Sequence Changes in a Nanobody Directed at the ABM Domain Protein

R88 is the most distinctive residue of the site studied here: a positively charged strand residue beside a largely greasy surface formed by V71, L75, V79 and P80 on helices and by L82, P85 and P86 on loops. It belongs to a bacterial ABM domain-containing protein, the target. The binder is a nanobody, numbered sequentially along its chain. Structures and binding outcomes alike were computed with a structure prediction model; none was measured in a laboratory.

Target sequence: MFARVITVHAQPGKIDEAATVYRDSIIPAAKNQKGFKDAMLLTDPVTGKGISVTLWETEADQKASEASGYVSQQLAKIVPLLAGPPVRESFVVSAKG

Starting binder sequence: DVQLQASGGGSVQAGGSLRLSCVASQNIYSFLWSGWYRQVPGSQRERVALIAGDKGSYAGSVEGRFTISRDNAKNSIYLQMNNLKPEDSAVYYCRAQGNGDYWGQGTQVTVSS

Here is the predicted structure of the unmutated complex.
């Protein structure tokens, strides 16, 4: 199982709006992607930092979601709320509870 | 291994327009986002504009004057800069996030009053 981690910083006062978009639009779209397993958004309302963790069955499924332009389309929904660029990282899920 | 080539800088009087171009060596539709940054000597690079999908976002100082766009068929990202001001003078860099973090070499924009 593989994880894509995207870190963002929202503009002042915009983190709650970004979280609403994540819940109501980004998560539903992710559920339609091949190999999608789970998603969570962690937020720090003091700093406006957000961390999206999405889990994928295989590395191939994760990579295909990027190669198709799907991830860029989801980022488009929140880019107007951000203060800076999203940062993307990938991990193997070595343990999960 | 991804190359970004920026061009279109130059000198223009205040109120003028320029269009910057950034050509990628690979397709751009798989980039998570692309953007333009600028740097004045002695300062850090600052974000001018970002694009993800077809949605642009702008620094407040350029909003309403600059438009970021992309053309997937030409592997190109553009910055249309209208109503230029002397404070827009800087070296402009394109940037993209794909498998890695890619930067183009800069193109100088000089706006005279």
């Amino acid at each position: 199982m593989f994880a894509r981690v995207i870190t963002v910083h929202a503009q002042p006062g915009k983190i709650d709006e970004a979280a609403t978009v994540y819940r109501d639009s980004i998560i539903p779209a992710a559920k339609n992607q091949k190999g999608f397993k789970d998603a969570m958004l962690l937020t720090d309302p003091v700093t406006g930092k957000g961390i999206s963790v999405t889990l994928w069955e295989t590395e191939a499924d994760q990579k295909a979601s990027e190669a198709s332009g799907y991830v860029s389309q989801q980022l488009a929904k929140i880019v107007p709320l951000l203060a800076g660029p999203p940062v993307r990282e990938s991990f193997v899920v070595s343990a999960k509870g | 291994d991804v190359q970004l080539q920026a061009s279109g800088g130059g000198s223009v009087q205040a109120g003028g327009s320029l269009r910057l171009s950034c050509v990628a060596s690979q397709n751009i539709y798989s980039f998570l986002w692309s953007g333009w940054y600028r740097q004045v000597p002695g300062s850090q690079r600052e974000r001018v504009a970002l694009i993800a999908g077809d949605k642009g976002s702008y620094a407040g100082s350029v909003e309403g004057r600059f438009t970021i766009s992309r053309d997937n068929a030409k592997n190109s990202i553009y910055l249309q800069m209208n109503n230029l001001k002397p404070e827009d003078s800087a070296v402009y860099y394109c940037r993209a996030q794909g498998n890695g973090d890619y930067w183009g070499q800069g193109t100088q924009v000089t706006v005279s009053s």

In the modelled starting complex, the binder's first loop (CDR1) supplied L32, which packed against E66, V71, L75 and R88, and W33, which covered P85 and P86. The second loop (CDR2) lay over the helices and the nearby loop, with L50 on P85, A52 on L75, K55 on A76 and P80, and S57 on V79. The third loop (CDR3) placed Q97 against R88. Each trial below was compared with the template, meaning the best design up to that point.

Trial 1. The replacements were L50D in CDR2 and R95L in CDR3. Swapping in L50D/R95L was predicted to leave the binder a far weaker binder of the target. L50 had packed on P85, while R95 had made only slight contact with the same proline. Neither new side chain could be placed reliably in the model. A plausible reason is that the charge of D50 suited a proline surface poorly, but the share owed to R95L is unknown. The template stayed as it was.

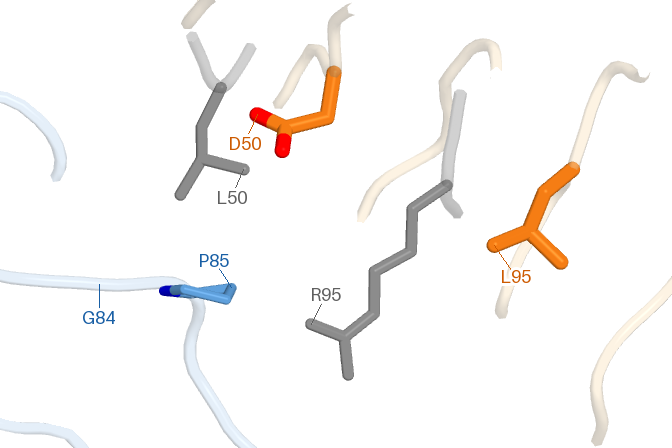
Close-up of L50D/R95L near target residues G84 and P85, with the old side chains in gray, the new ones in orange and the target's residues in blue. Each close-up shows one of several predicted models, with close polar atoms joined by dashes; a bond that most other predictions lack is treated as absent in the text.

Trial 2. The replacements were L32Y in CDR1 and G53A in CDR2. Taken together, they were predicted to bind the target less tightly than the template. Y32 gained hydrogen bonds to E66 and R88 and kept its packing on E66, V71 and R88, but the contact with L75 was gone. A53 retained a backbone hydrogen bond to S72, though the backbone-to-backbone one disappeared. Elsewhere, K55 lost P80 and Q97 lost R88. Perhaps the larger, more polar tyrosine fitted this mostly greasy pocket less well than leucine. The two replacements were not separated, and the template was kept.

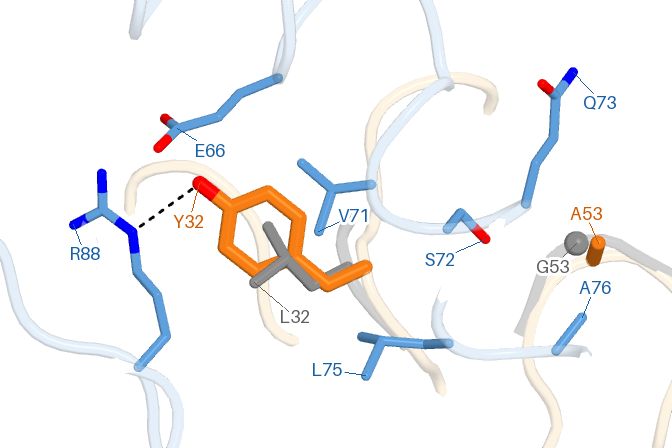
Close-up of L32Y/G53A with target residues E66, V71, S72, L75 and R88.

Trial 3. The replacements were L32I in CDR1 and Q97D in CDR3. In terms of binding the target, L32I/Q97D presumably made the binder superior to the template. I32 still packed on V71, L75 and R88 and kept its backbone hydrogen bond to S72, giving up only E66. At position 97, simple packing on R88 gave way to a salt bridge. The opposite charges of D97 and R88 offer a likely reason, although the pair was tested only together. This design became the template.

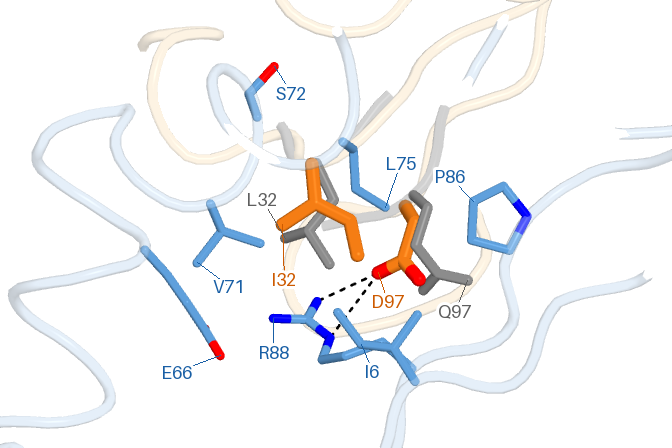
Close-up of L32I/Q97D with target residues V71, S72, L75 and R88.

Trial 4. The replacements were W33F in CDR1 and N99A in CDR3. Following W33F/N99A, binding to the target was predicted to be reduced. W33 had packed on both P85 and P86, and its side chain had hydrogen-bonded to the backbone of P86; F33 kept only the packing on P86. Residue 99 made little contact with R88 before or after. New contacts from I32 to E66 and from the backbone of G98 to R88 did not compensate. The smaller ring, unable to form tryptophan's hydrogen bond, probably explains much of the drop. The template did not change.

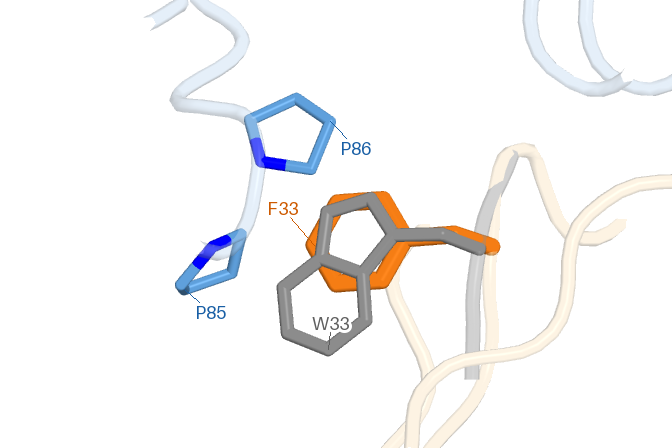
Close-up of W33F with target residues P85 and P86.

Trial 5. The single replacement was S57N in CDR2. The binder was altered by S57N, and its grip on the target was thereby tightened, according to the prediction. S57 had only packed on V79. N57 kept that contact and added side-chain hydrogen bonds to the backbone of V79 and L82. The longer, polar amide side chain seems to have reached backbone groups that serine did not. With no other replacement present, the gain belongs to S57N, and the variant became the template.

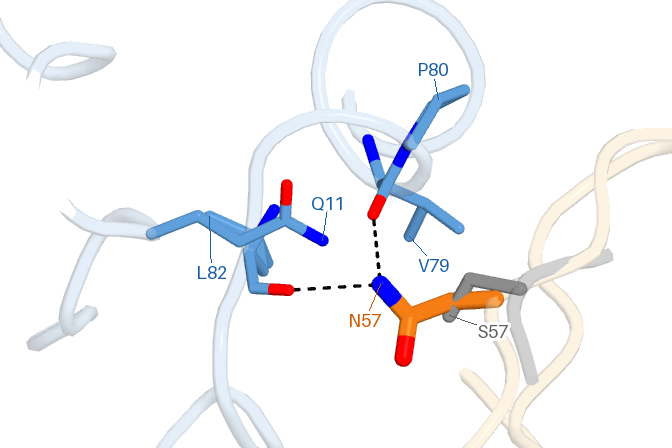
Close-up of S57N with target residues V79 and L82.

Trial 6. The replacements were S30K in CDR1 and R95W in CDR3. Swapping in S30K/R95W was expected to leave the binder a far weaker binder of the target. K30 packed on A67 just as S30 had. W95 found no lasting contact with the target, W33 lost its hydrogen bond to the backbone of P86, and N57 no longer packed on V79. The bulk of W95 may have disturbed its surroundings, but the pair leaves the cause open. The template was retained.

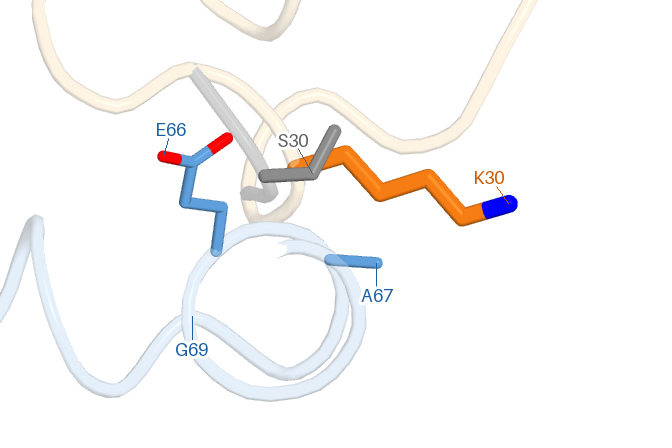
Close-up of S30K with target residues E66, A67 and G69.

Trial 7. The replacements were S30E in CDR1 and N99S in CDR3. Taken together, they were predicted to bind the target about as tightly as the template. E30 packed on A67, as serine had, and S99 touched R88 no more than N99 did. The unchanged contacts agree with the flat result, perhaps because neither side chain was central to the interface. The template stayed in place.

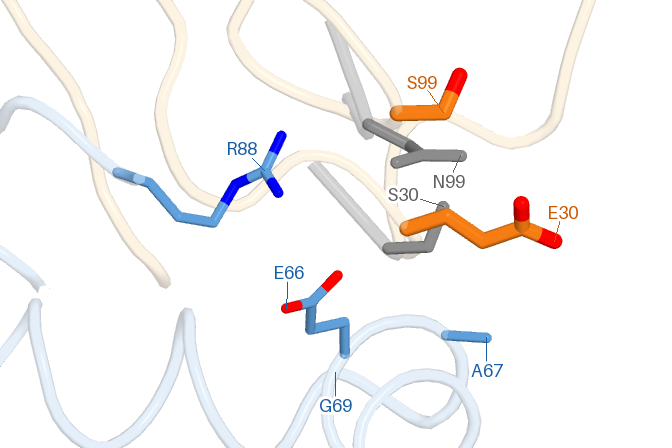
Close-up of S30E/N99S with target residues E66, A67, G69 and R88.

Trial 8. The single replacement was A52I in CDR2. In terms of binding the target, A52I presumably made the binder far inferior to the template. A52 had packed on L75 and V79, and I52 touched more: S72, L75, A76, V79 and P86. Yet the backbone hydrogen bonds from F31 and G53 to S72 were lost, and K55 moved from P80 to V79. The likely reason is size, with isoleucine too bulky for a spot that alanine filled. The template was unchanged.

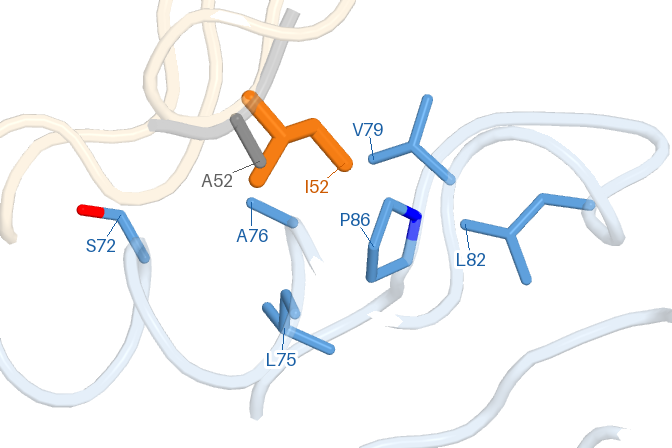
Close-up of A52I with target residues S72, L75, A76, V79 and P86.

Trial 9. The single replacement was S30R in CDR1. Following S30R, binding to the target was predicted to be essentially unaltered. R30 packed on A67, the same contact that S30 had made. Neither the added length nor the positive charge brought a new contact, which suggests that this position lay at the margin of the interface. The template remained.

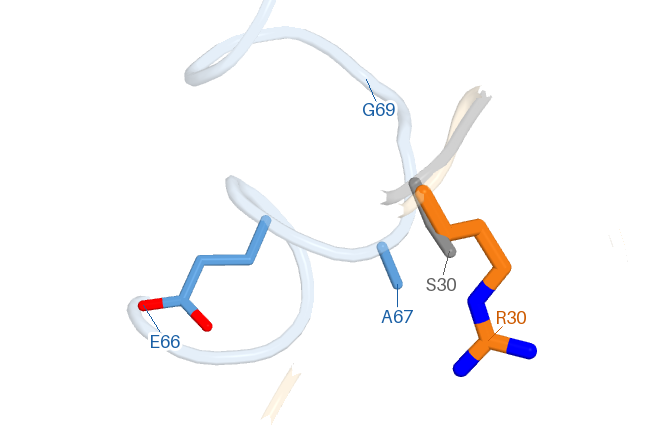
Close-up of S30R with target residues E66, A67 and G69.

Trial 10. The replacements were N57Q in CDR2 and N99V in CDR3. The binder was altered by N57Q/N99V, and its predicted grip on the target was thereby loosened. Q57 still packed on V79 and hydrogen-bonded to the backbone of L82, but the bond to the backbone of V79 was missing. K55 also shifted from P80 to V79, while residue 99 remained a minor neighbor of R88. Glutamine carries the same amide on a longer chain, so the extra length may have spoiled the fit. The template was kept.

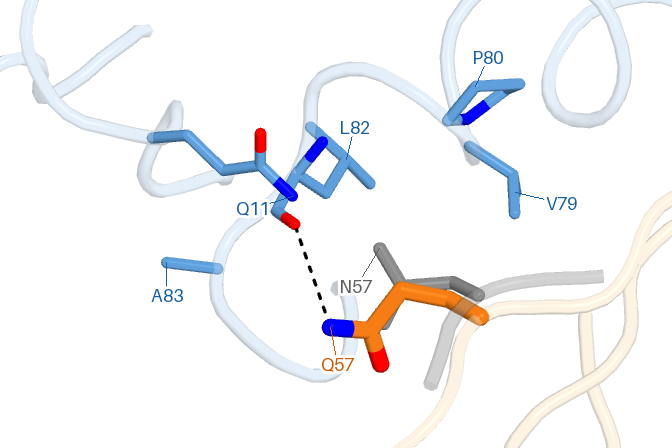
Close-up of N57Q with target residues V79 and L82.

Trial 11. The single replacement was G53P in CDR2. Swapping in G53P was predicted to leave the binder a far weaker binder of the target. The backbone of G53 had hydrogen-bonded to S72, whereas P53 could not be placed with any certainty. Proline's rigid ring restricts the backbone, and that probably did not suit this turn of the loop. The template carried on unchanged.

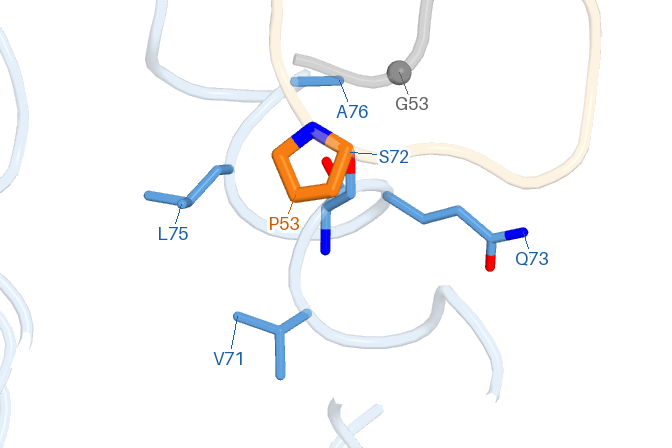
Close-up of G53P, laid onto the earlier design's pose, with target residues S72, Q73 and L75.

Trial 12. The replacements were Y29N in CDR1 and A52I in CDR2. Taken together, they were predicted to bind the target far less tightly than the template. Y29 had packed on S68 and G69; N29 only grazed G69 and S72. I52 again spread over S72, L75, V79 and P86, while F31 and G53 lost their backbone hydrogen bonds to S72 and I32 lost L75. Since A52I alone had already brought a large predicted loss, its bulk is the likelier cause, though Y29N may have added to it. The template stood.

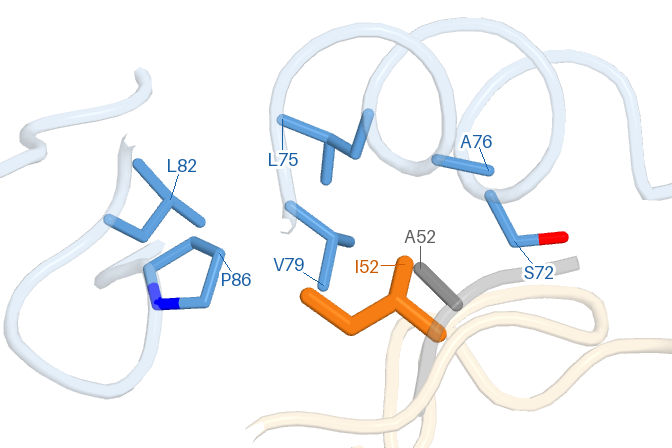
Close-up of A52I with target residues S72, L75, V79 and P86.

Trial 13. The replacements were Y29V and S30Y, both in CDR1. In terms of binding the target, Y29V/S30Y presumably left the binder on par with the template. V29 made only weak contacts around E66 to G69, where Y29 had packed on S68 and G69. Y30 stayed on A67, and F31 lost its backbone hydrogen bond to S72. The contacts do not fully explain why these losses cost so little. The template was not replaced.

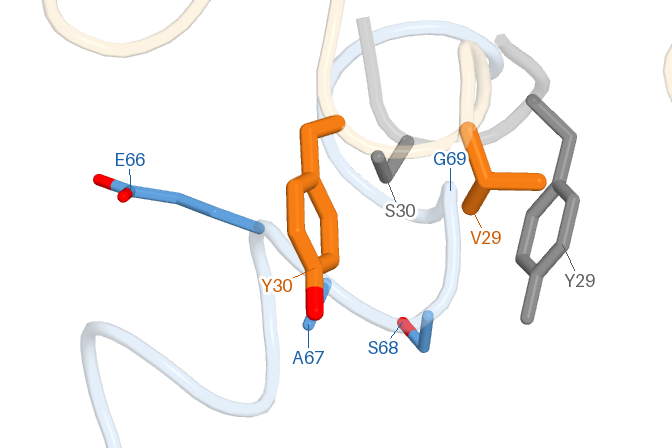
Close-up of Y29V/S30Y with target residues E66, A67, S68 and G69.

Trial 14. The replacements were F31Y in CDR1 and G53A in CDR2. Following F31Y/G53A, binding to the target was predicted to be enhanced. F31 had offered only a backbone hydrogen bond to S72; Y31 packed on E66 and A67 and bonded backbone to backbone with S72. A53 kept the backbone hydrogen bond that G53 had made to S72, and A52 gained A76. Against this, Y29 lost S68, S30 lost A67 and I32 lost L75. The new tyrosine packing is a reasonable explanation, but the pair was not separated. This variant became the template.

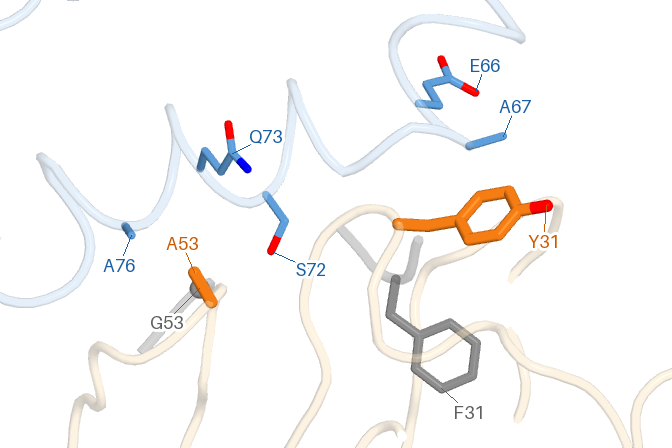
Close-up of F31Y/G53A with target residues E66, A67, S72 and A76.

Trial 15. The replacements were L50Y in CDR2 and G98H in CDR3. The binder was altered by L50Y/G98H, and its predicted grip on the target was thereby greatly loosened. Y50 packed on V79, G84 and P85 and hydrogen-bonded to the backbone of G84, more than L50 had managed on P85 alone. However, H98 lost the backbone hydrogen bond to R88, Y31 lost its backbone pairing with S72, and N57 came off V79. Both new side chains were larger, which may have pushed the loops out of place. The template was kept.

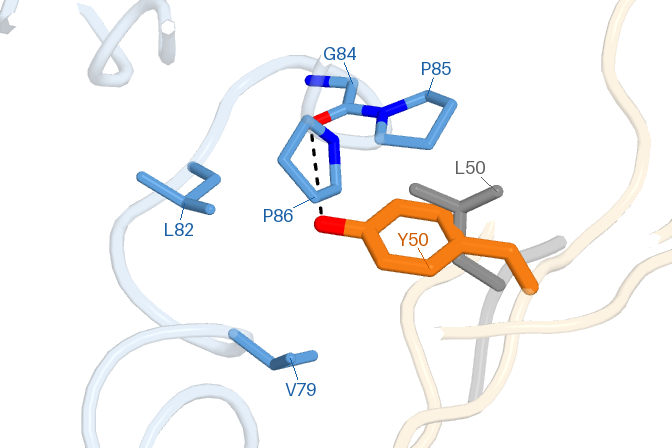
Close-up of L50Y with target residues V79, G84 and P85.

Trial 16. The replacements were A52P and A53G, neighbors in CDR2. Swapping in A52P/A53G was predicted to leave the binder a far weaker binder of the target. A52 had packed on L75 and A76, and the backbone of A53 had hydrogen-bonded to S72; neither new residue settled into a dependable position. The stiffness of proline is again a likely reason, although A53G was not tested alone. The template was unchanged.

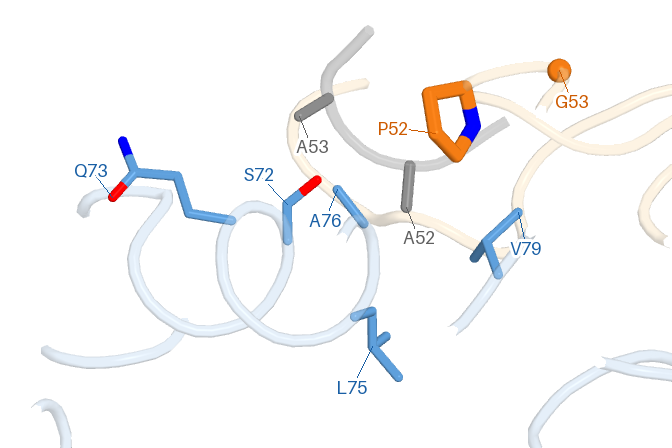
Close-up of A52P/A53G, laid onto the earlier design's pose, with target residues S72, L75 and A76.

The best design overall was therefore the one from trial 14, carrying F31Y, L32I, G53A, S57N and Q97D. It was predicted to bind far more strongly than the starting binder.

Final binder sequence: DVQLQASGGGSVQAGGSLRLSCVASQNIYSYIWSGWYRQVPGSQRERVALIAADKGNYAGSVEGRFTISRDNAKNSIYLQMNNLKPEDSAVYYCRADGNGDYWGQGTQVTVSS

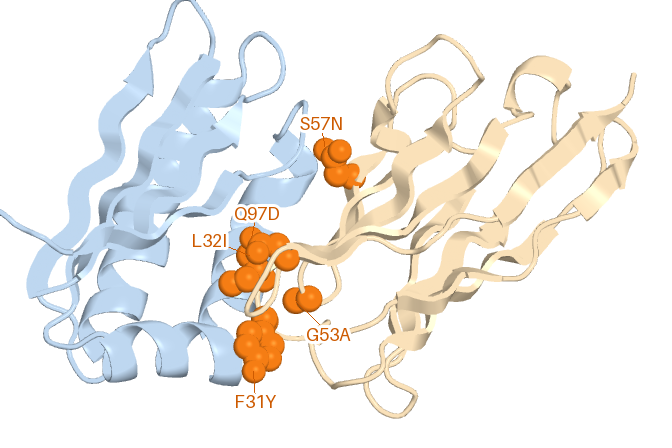
The whole final complex, with the target in pale blue, the binder in pale orange and the side chains that differ from the start as orange spheres.

What this target wants from a binder, as far as the predictions show, is a greasy surface covered closely, with polar groups at a few exact points. At position 32 they favored a compact greasy side chain such as isoleucine near V71 and R88, and at 33 a tryptophan over P85 and P86. Tyrosine at 31, facing E66 and A67, and aspartate at 97, facing R88, both appeared in improved designs, but only alongside other replacements. Asparagine at 57 had the clearest support: serine was predicted weaker, and the longer glutamine did worse in a paired trial. Position 52 called for something as small as alanine, since isoleucine was heavily penalized. Proline is best avoided at 53, and probably at 52. Leucine at 50 looks worth keeping on P85, though aspartate and tyrosine were each tried only with a partner. Position 30 tolerated glutamate, arginine and tyrosine, so it offers freedom rather than gain.